# Shaping an antibody against a Bacteroidales helicase

A loop leucine, set beside an aspartate and near two cysteines, marks the site considered here on a DEAD/DEAH box helicase from Bacteroidales. The binder is an antibody Fv. Nothing is measured in the laboratory: every structure and every effect comes from computational prediction.

Target sequence: MYKLRDYQQKASDSAVSFFNNKAKKTNAIMVLPTGSGKSLIIADIAARLEGHTLVFQPSKEILEQNFKKLCSYGILDCSIYSASFNSKEISRITFATIGSVKAHPELFTHFKNIIVDECHLVNPKEGMYKDFFDSVKCKVLGLTATPYRLSSSRNFGSMLKFITRTKPNVFSEVIYHVQVSTLLDMGY

Starting antibody: VH: EVQLVESGGGLVQPGGSLRLSCAASGFTSKFSVMHWVRQAPGKGLEWVASIYVFVDVTSYADSVKGRFTISADTSKNTAYLQMNSLRAEDTAVYYCARTDASRSRLSFAYWGQGTLVTVSS VL: DIQMTQSPSSLSASVGDRVTITCRASQSIRNYLAWYQQKPGKAPKLLIYSASSLESGVPSRFSGSRSGTDFTLTISSLQPEDFATYYCQQYSYSSGGKPTFGQGTKVEIK

The two are predicted to dock like this:
Amino acid sequence: MYKLRDYQQKASDSAVSFFNNKAKKTNAIMVLPTGSGKSLIIADIAARLEGHTLVFQPSKEILEQNFKKLCSYGILDCSIYSASFNSKEISRITFATIGSVKAHPELFTHFKNIIVDECHLVNPKEGMYKDFFDSVKCKVLGLTATPYRLSSSRNFGSMLKFITRTKPNVFSEVIYHVQVSTLLDMGY
Amino acid sequence: EVQLVESGGGLVQPGGSLRLSCAASGFTSKFSVMHWVRQAPGKGLEWVASIYVFVDVTSYADSVKGRFTISADTSKNTAYLQMNSLRAEDTAVYYCARTDASRSRLSFAYWGQGTLVTVSS
Amino acid sequence: DIQMTQSPSSLSASVGDRVTITCRASQSIRNYLAWYQQKPGKAPKLLIYSASSLESGVPSRFSGSRSGTDFTLTISSLQPEDFATYYCQQYSYSSGGKPTFGQGTKVEIK
């Protein structure tokens, strides 16, 4: 049995409220610094959501860590869709890598929710994530400790932009964040 | 069709050990969870242990924690329950059961027929 | 831990009767509730999953319903083969992966 710290519970509540708001079509992020317990927060959100949920992970190692956390909490209606795991199984909660999912978006048309770990890696202009998001009708929530991307500017060359401010963008709002100072004050 | 067959039950003295096996056939999913459930004579069902083989995640009822170990051998499609320091109250029929993750279900859809463990002097 | 309080512990009924068995969860389990039938000397058999969904091959006289933390199994017209013990079981994530069973309801011939 797991217990969420207060800031983790608030993050999970914000995420579930976001996904359940069917009137709003925008995609959002949560800013959660390193050491905030992102794997536990992802697991709690995925367990609470009613619809089919894709959880994108950037690497095999991170996917396995977060998937193990999910299973350790007794959440068992989950599977992995990833070539790195030699698996193409789909369930209510499906952990995946984008490279594996992009080839067959038709398999995910019944999904309602997408969680993207390390969402600062999503290219808002082009790429595998954008193509997949255009192919399905899901709400997308990104999680990252580093909500910035390098962006080219005619006037300034490459510069960091907040990922909700890029042109174009995938994510248009921040629904929750935790500052590192808050975690240090609590002894984390 | 999915079949689960338990074996390894028998008579054992208090403090003894016993290893149960649950052989599965017809399963194709990597993400199913194997469970052990026991039923003491004339009593109800009690969950004992679970293993999520893919990530090697186990969980145990408080009544058996530290004494029982659940494991699996994927090459044989078999789960095991190693029972140590057995007590009279461990006397029960032991069932194995399985969820079906590919159907987004956590209910115990598949059950074996059980194997009897008797712990007595 | 989530406790499942099942009632009654036993009942007597005649063929054709409507039978109702209830379970109450000690806290919210959403719809993560299953019903099982067990006959003497046999393994349990899944009847209802997700509180109200009928398992494949189970007769339509069986139904399940939910009101908050109260769950009901109904047999609309009891048949001879329905004399058995019935168990509810929660499998909610809020239990930390520790499923719990109700104590059972024995349905006997009157």
């Amino acid at each position: 049995m797991y217990k969420l710290r207060d800031y983790q519970q608030k993050a999970s509540d914000s995420a579930v409220s976001f996904f359940n708001n069917k009137a709003k079509k925008t995609n959002a992020i949560m800013v959660l610094p390193t050491g905030s317990g992102k794997s536990l927060i992802i697991a709690d959100i995925a367990a609470r959501l009613e619809g089919h949920t894709l959880v994108f992970q950037p690497s095999k190692e991170i996917l396995e860590q977060n998937f193990k956390k999910l299973c350790s909490y007794g959440i068992l209606d989950c599977s992995i869709y990833s070539a790195s795991f030699n698996s193409k199984e789909i369930s209510r909660i499906t952990f995946a890598t984008i490279g594996s999912v992009k080839a067959h978006p038709e398999l995910f048309t019944h999904f309602k929710n997408i969680i993207v770990d390390e969402c600062h890696l999503v290219n808002p202009k082009e790429g595998m994530y954008k193509d997949f998001f255009d192919s399905v009708k899901c709400k997308v929530l990104g999680l990252t400790a580093t909500p910035y991307r390098l962006s080219s500017s005619r006037n300034f060359g490459s510069m960091l932009k907040f990922i909700t401010r890029t042109k174009p963008n995938v994510f248009s709002e921040v629904i929750y964040h935790v500052q590192v100072s808050t975690l240090l004050d609590m002894g984390y | 069709e999915v079949q689960l067959v338990e074996s390894g039950g028998g008579l054992v003295q208090p403090g003894g050990s016993l290893r149960l096996s649950c052989a599965a056939s017809g399963f194709t999913s990597k993400f199913s969870v194997m469970h052990w459930v026991r039923q003491a004579p004339g009593k109800g069902l009690e969950w004992v242990a679970s293993i999520y083989v893919f990530v090697d995640v186990t969980s145990y009822a408080d009544s058996v924690k530290g004494r029982f170990t659940i494991s699996a051998d994927t090459s044989k499609n078999t789960a095991y329950l190693q029972m140590n320091s057995l007590r009279a109250e461990d006397t029960a029929v032991y069932y194995c059961a399985r969820t079906d993750a590919s159907r987004s279900r956590l209910s115990f859809a598949y059950w074996g027929q059980g194997t009897l463990v008797t712990v007595s002097s | 831990d989530i406790q499942m309080t099942q009632s009654p512990s036993s009942l007597s009924a005649s063929v054709g009767d409507r039978v109702t068995i209830t379970c109450r969860a000690s806290q919210s389990i959403r719809n993560y509730l299953a019903w099982y039938q067990q006959k003497p000397g046999k393994a349990p058999k899944l009847l209802i999953y997700s509180a109200s969904s009928l398992e494949s091959g189970v007769p339509s006289r069986f139904s399940g319903s939910r009101s908050g933390t109260d769950f009901t199994l109904t047999i609309s017209s009891l048949q001879p083969e329905d004399f058995a013990t019935y168990y509810c079981q929660q499998y909610s994530y809020s239990s930390g992966g520790k499923p719990t069973f109700g104590q059972g309801t024995k349905v006997e011939i009157k």

Numbering runs sequentially along each chain. Antibody residues are labelled heavy or light, and all others belong to the target.

At the start, that leucine, Leu76, lies against heavy Val33, Tyr52 and Leu106. Heavy Phe31 and Phe54 meet a strand at Ile80, while heavy Val55 and Val57 rest on the helix bearing Lys68 and Cys71. Light Tyr93 reaches Ala47, Ile75, Asp77 and Arg92. This antibody is the first lead.

## 1. Light Ser95→Val

Light Ser95, in CDR-L3, only grazes Met1. Introduced into this binder, valine is a predicted setback for binding. It finds no steady partner, and heavy Tyr52 and Val57 lose some packing, which suggests an indirect shift in how the antibody sits.

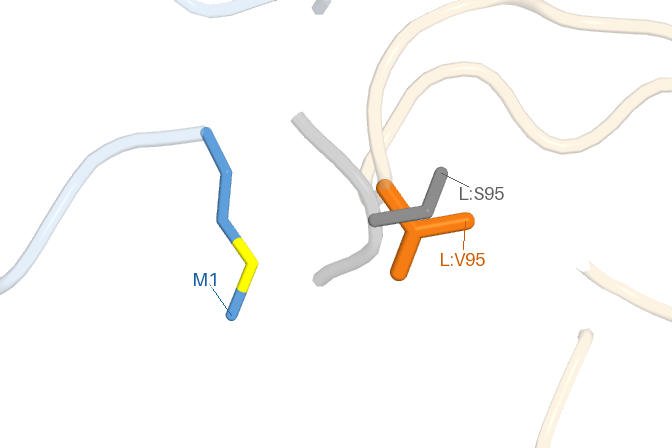
Light Ser95→Val near Met1, with the old side chain gray, the new one orange and the target blue. In every panel, a dashed line is a polar contact in that particular model; the discussion ignores those that don't recur across predictions.

## 2. Heavy Val57→His

Heavy Val57, in CDR-H2, rests on Lys68, Cys71 and Ser72. Set against the current lead, the histidine design is about equal in computed binding. Only Ser72 stays in contact, so the other two contacts appear dispensable here. Valine is retained.

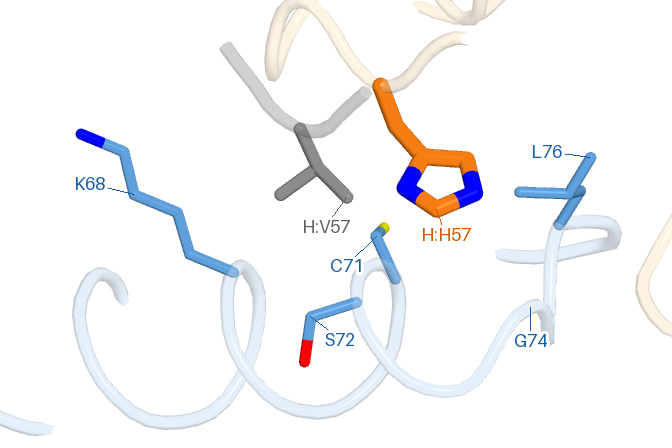
Heavy Val57→His beside Lys68, Cys71 and Ser72.

## 3. Heavy Ala101→Ser/Ser104→Leu

In CDR-H3, heavy Ala101 brushes Leu76, Cys78 and Ser91, and heavy Ser104 hydrogen-bonds to the Arg92 backbone. The two swaps are modelled together and appear to impair binding severely, so both are dropped. No reliable placement of the antibody emerges. Leucine may suit these polar surroundings poorly, but neither swap can be blamed alone.

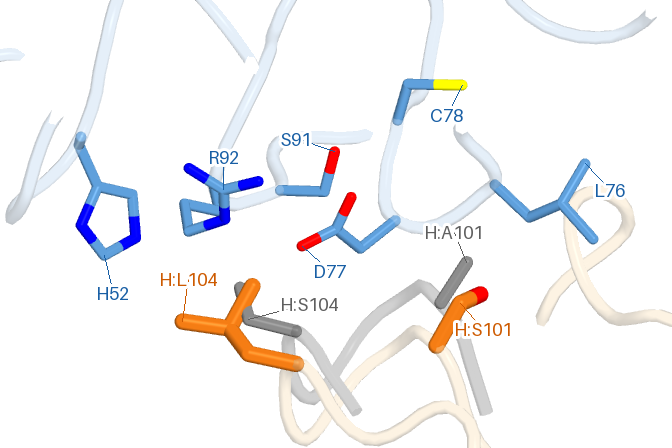
Heavy Ala101→Ser/Ser104→Leu with Leu76, Cys78, Ser91 and Arg92.

## 4. Heavy Ser104→Asp

Heavy Ser104, the partner of the Arg92 backbone, now changes alone. Given aspartate, the design is expected to surpass the current lead in binding by a wide margin, and it takes over. The backbone bond disappears and the aspartate merely skims Asp77, but light Tyr32 gains a hydrogen bond to Arg92. A negative charge near that arginine may help, although the new residue's direct contacts do not explain so large a gain.

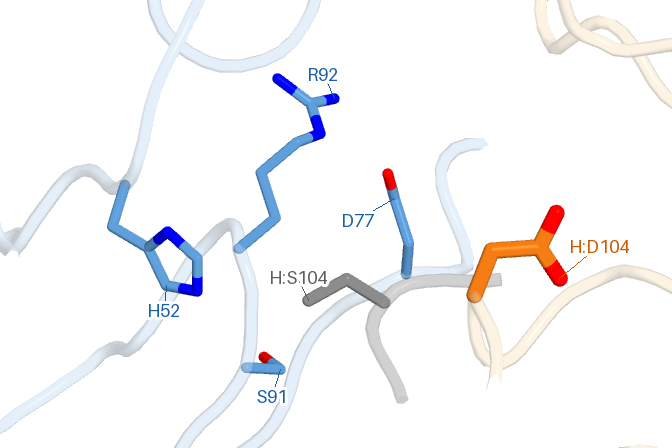
Heavy Ser104→Asp near Asp77, Ser91 and Arg92.

## 5. Heavy Phe31→Leu

Heavy Phe31, in CDR-H1, nestles among Phe67, Ser79, Ile80, Ser87 and Glu89. In essence, leucine pushes predicted binding sharply downward. It loses Phe67 and Ser87 while keeping the others. Hydrophobicity alone seems insufficient, and the broad, flat ring is probably needed to span this patch.

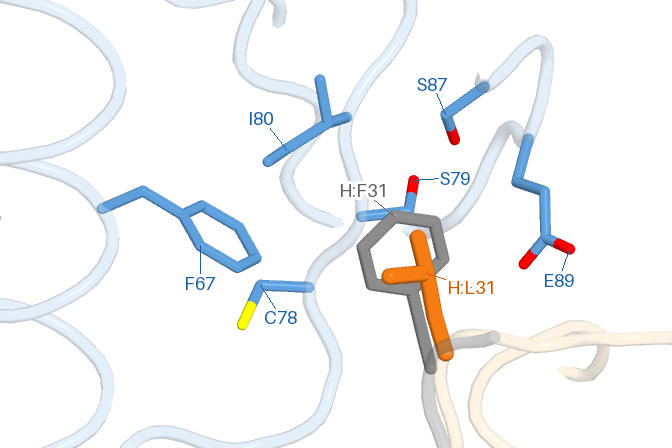
Heavy Phe31→Leu among Phe67, Ser79, Ile80, Ser87 and Glu89.

## 6. Heavy Ser29→Asn/light Tyr32→His

Heavy Ser29, in CDR-H1, hydrogen-bonds to Glu89, as light Tyr32, in CDR-L1, does to Arg92. Introduced together, the swaps are a major setback for modelled binding. The asparagine scarcely reaches Glu89, and the histidine bonds to Asp77 instead of Arg92. Heavy Lys30 also loses its bonds to Asn86 and Glu89, and heavy Phe31 leaves Phe67. Disturbing two polar anchors is a plausible cause, though their shares cannot be separated.

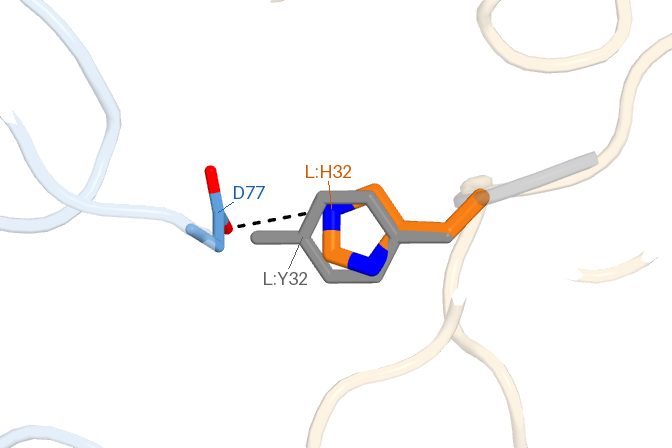
Light Tyr32→His beside Asp77, with the old binder laid onto the new pose.

## 7. Light Tyr93→Met

In the current lead, light Tyr93 of CDR-L3 lies against Ala47 and Ile75. The methionine design is compared with it, and its predicted binding is inferior. The flexible chain settles on Asp77 and Arg92 instead, suggesting that a ring holds the nonpolar patch better.

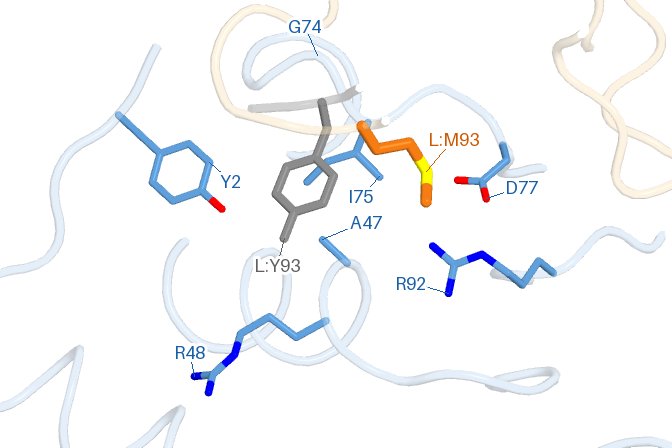
Light Tyr93→Met with Ala47, Ile75, Asp77 and Arg92.

## 8. Heavy Ser32→Gly/Tyr52→Gln

Heavy Ser32, in CDR-H1, has no stable target contact. Heavy Tyr52, in CDR-H2, touches Phe67, Cys71, Leu76 and Cys78 and bonds to the Cys78 backbone. Modelled as a pair, the swaps appear to enhance binding, and both are carried forward. Glutamine keeps only Cys71 and Leu76, and glycine gains no partner. Elsewhere, heavy Ala101 meets Asp77, and light Arg30 no longer crowds the like-charged Arg92. Smaller residues may let the loops settle more comfortably, but the credit belongs to the pair.

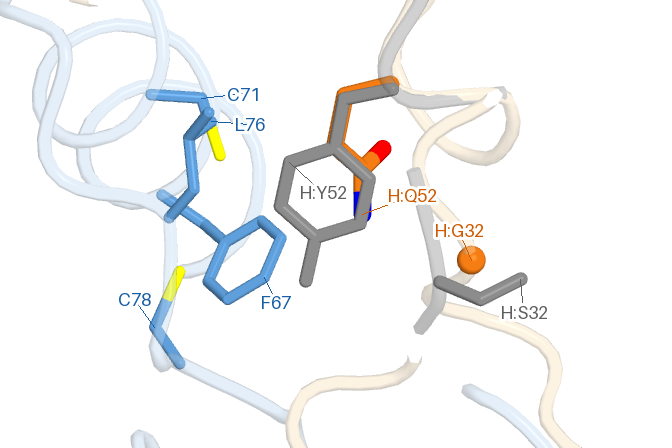
Heavy Ser32→Gly/Tyr52→Gln with Phe67, Cys71, Leu76 and Cys78.

## 9. Heavy Thr28→Met/Val33→Leu

In CDR-H1, heavy Thr28 grazes Glu89 and heavy Val33 presses on Leu76. Given both swaps, the design is expected to fall short of the current lead in binding. Methionine makes no lasting contact. Leucine still meets Leu76, but heavy Gln52 loses that residue and Cys71, and light Arg30 again approaches Arg92. Crowding around Leu76 is possible, although the leucine is not tested alone.

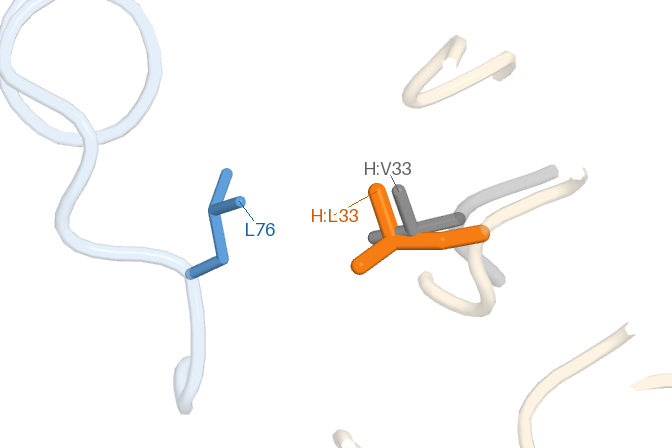
Heavy Val33→Leu beside Leu76.

## 10. Heavy Phe54→Arg

Heavy Phe54, in CDR-H2, covers Ile80 and Phe85. Put simply, arginine drives computed binding steeply downward. It retains only Ile80, and heavy Lys30 loses its hydrogen bonds to Phe85, Asn86 and Glu89. A charged group probably suits this nonpolar surface poorly, and the ring may also steady the target loop for its polar partners.

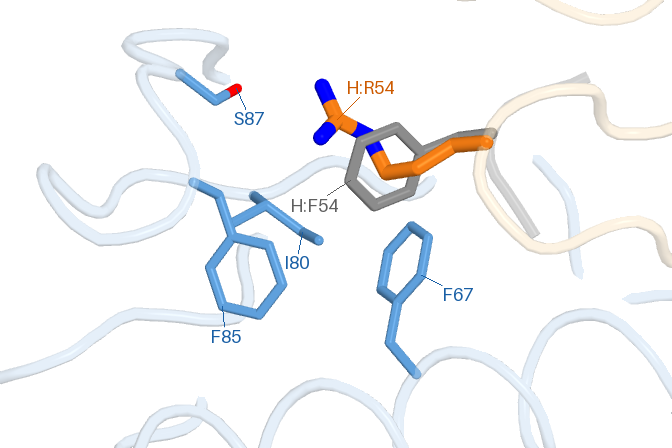
Heavy Phe54→Arg with Phe67, Ile80 and Phe85.

## 11. Light Tyr93→Trp

Light Tyr93, resting on Ala47 and Ile75, gives way to a larger ring. In this binder, tryptophan is a neutral change for predicted binding and is not adopted. It keeps both contacts and adds Tyr2 and Arg48. Taken with the methionine result, this suggests that aromatic character matters more than extra surface.

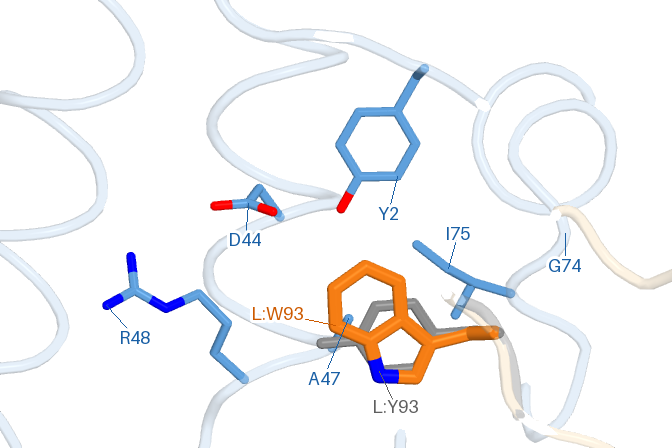
Light Tyr93→Trp among Tyr2, Ala47, Arg48 and Ile75.

## 12. Heavy Ser29→Glu/Lys30→Asn

Heavy Ser29 and the backbone of heavy Lys30 both bond to Glu89, and the lysine also reaches the backbones of Phe85 and Asn86. Set against the current lead, this design is indistinguishable in modelled binding, so the lead stands. Glutamate places a like charge near Glu89, while asparagine gives up Phe85 and Asn86 and bonds to Glu89 through both backbone and side chain. Heavy Arg105 gains a salt bridge to Glu89 and contacts with Asp77 and Ile90. Gains and losses plausibly cancel.

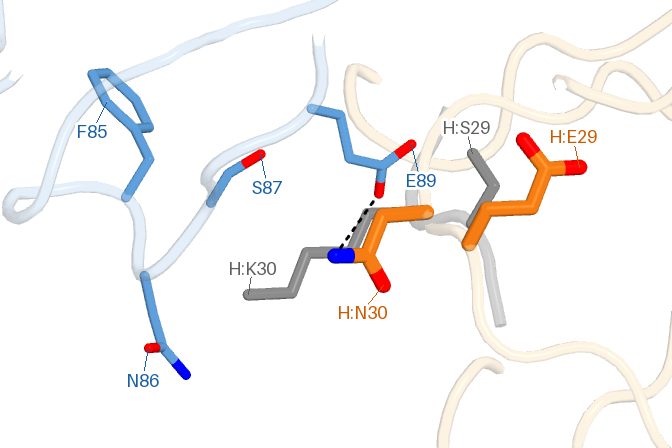
Heavy Ser29→Glu/Lys30→Asn near Phe85, Asn86 and Glu89.

## 13. Light Ser94→Tyr

Light Ser94, in CDR-L3, makes only glancing contact with Met1. Tyrosine is modelled here and appears to enhance binding, making this design the current lead. The ring likewise just brushes Met1, but heavy Arg105 engages Asp77, Glu89 and the Ile90 backbone. The benefit may be indirect, though the same arginine contacts accompany no net gain in design 12.

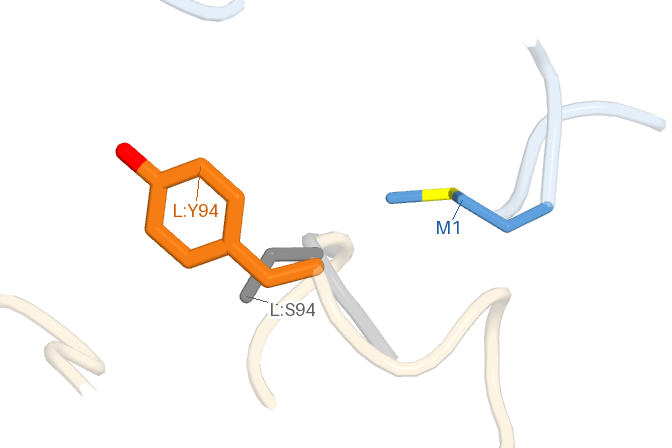
Light Ser94→Tyr beside Met1.

## 14. Light Pro99→Ala

Light Pro99, in CDR-L3, has no persistent contact with the target. Given alanine, the design is expected to roughly equal the current lead in binding. Alanine also stays clear of the target, so proline's rigidity seems unimportant here. The swap is not kept.

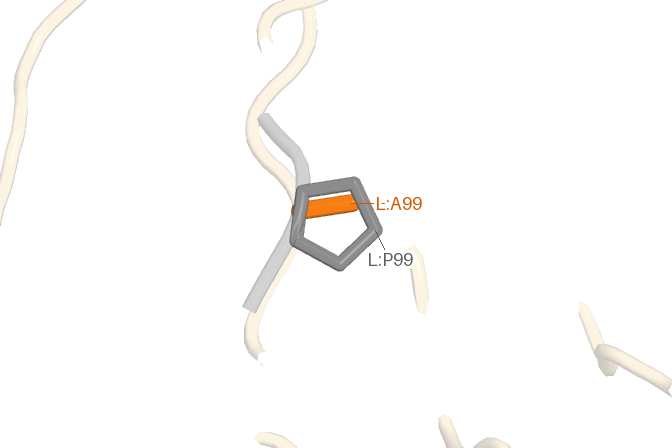
Light Pro99→Ala, with no target residue close enough to draw.

## 15. Heavy Val57→Leu

Heavy Val57 still sits on Lys68, Cys71 and Ser72. In short, leucine pushes predicted binding downward. It loses Lys68, but so does histidine in design 2 without penalty, so that loss alone is no explanation. Leucine's shape may simply fit the helix less well.

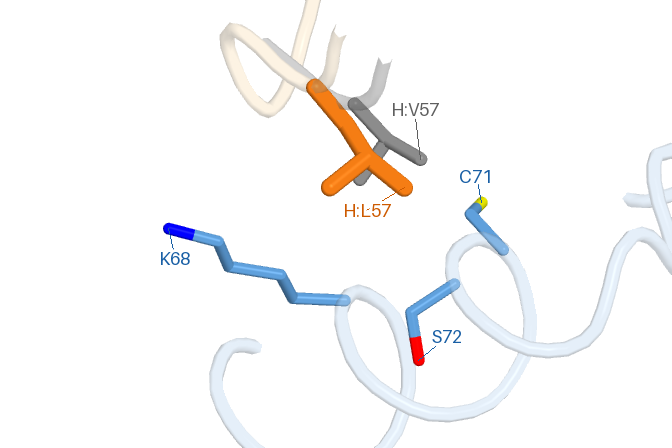
Heavy Val57→Leu against Lys68, Cys71 and Ser72.

## 16. Light Gly97→Thr

Light Gly97, in CDR-L3, lies just within reach of Gly74. Introduced here, threonine is a setback for computed binding. Its own contact remains marginal, while heavy Arg105 loses Asp77 and its Glu89 salt bridge amid other gains and losses. The loop may need glycine's backbone freedom to seat the antibody.

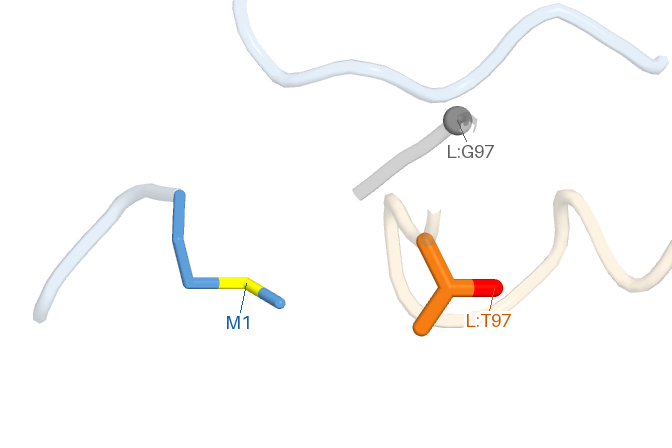
Light Gly97→Thr with Met1, the old binder laid onto the new pose.

## 17. Heavy Gln52→Arg/light Arg30→His

Heavy Gln52 touches Cys71 and Leu76, while light Arg30, in CDR-L1, bonds to the Ala47 backbone and lies near Arg92. Compared with the current lead, this design is far inferior in predicted binding. The new arginine keeps both contacts and adds a bond to the Leu76 backbone, whereas histidine has no steady hold on the target. Either the lost light-chain anchor or a bulky charge beside Leu76 could be responsible.

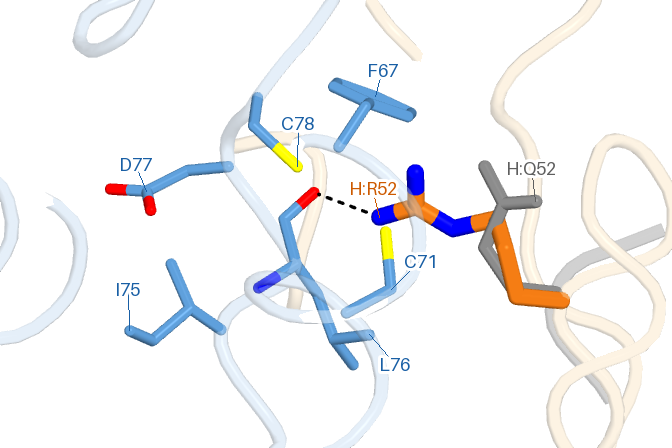
Heavy Gln52→Arg with Phe67, Cys71, Leu76 and Cys78.

## What the helicase asks of a binder

The best overall is design 13, which carries heavy Ser32→Gly/Tyr52→Gln/Ser104→Asp and light Ser94→Tyr. Its interface is modelled with confidence, and its predicted binding far exceeds that of the starting antibody.

Final antibody: VH: EVQLVESGGGLVQPGGSLRLSCAASGFTSKFGVMHWVRQAPGKGLEWVASIQVFVDVTSYADSVKGRFTISADTSKNTAYLQMNSLRAEDTAVYYCARTDASRDRLSFAYWGQGTLVTVSS VL: DIQMTQSPSSLSASVGDRVTITCRASQSIRNYLAWYQQKPGKAPKLLIYSASSLESGVPSRFSGSRSGTDFTLTISSLQPEDFATYYCQQYSYYSGGKPTFGQGTKVEIK

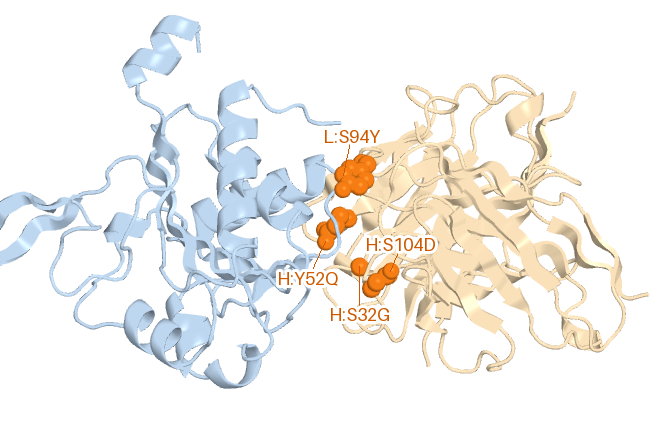
The final complex, with the target pale blue, the binder pale orange and side chains that differ from the start as orange spheres.

The predictions favor aromatic rings at three places: heavy Phe31 across Phe67 and Ile80, heavy Phe54 on Ile80 and Phe85, and tyrosine or tryptophan at light 93 over Ala47 and Ile75. Around Leu76 and the adjacent helix they favor modest side chains, namely valine at heavy 33 and 57 (the latter also tolerates histidine) and glutamine at heavy 52 paired with glycine at heavy 32.

At the polar edges, they favor hydrogen-bond partners for Glu89 at heavy 29 or 30, and light Tyr32 for Arg92. Aspartate at heavy 104, tyrosine at light 94, serine at light 95 and glycine at light 97 are preferred despite little direct contact. The models argue against giving up the three rings, placing leucine at heavy 57, or putting β-branched residues at light 95 and 97.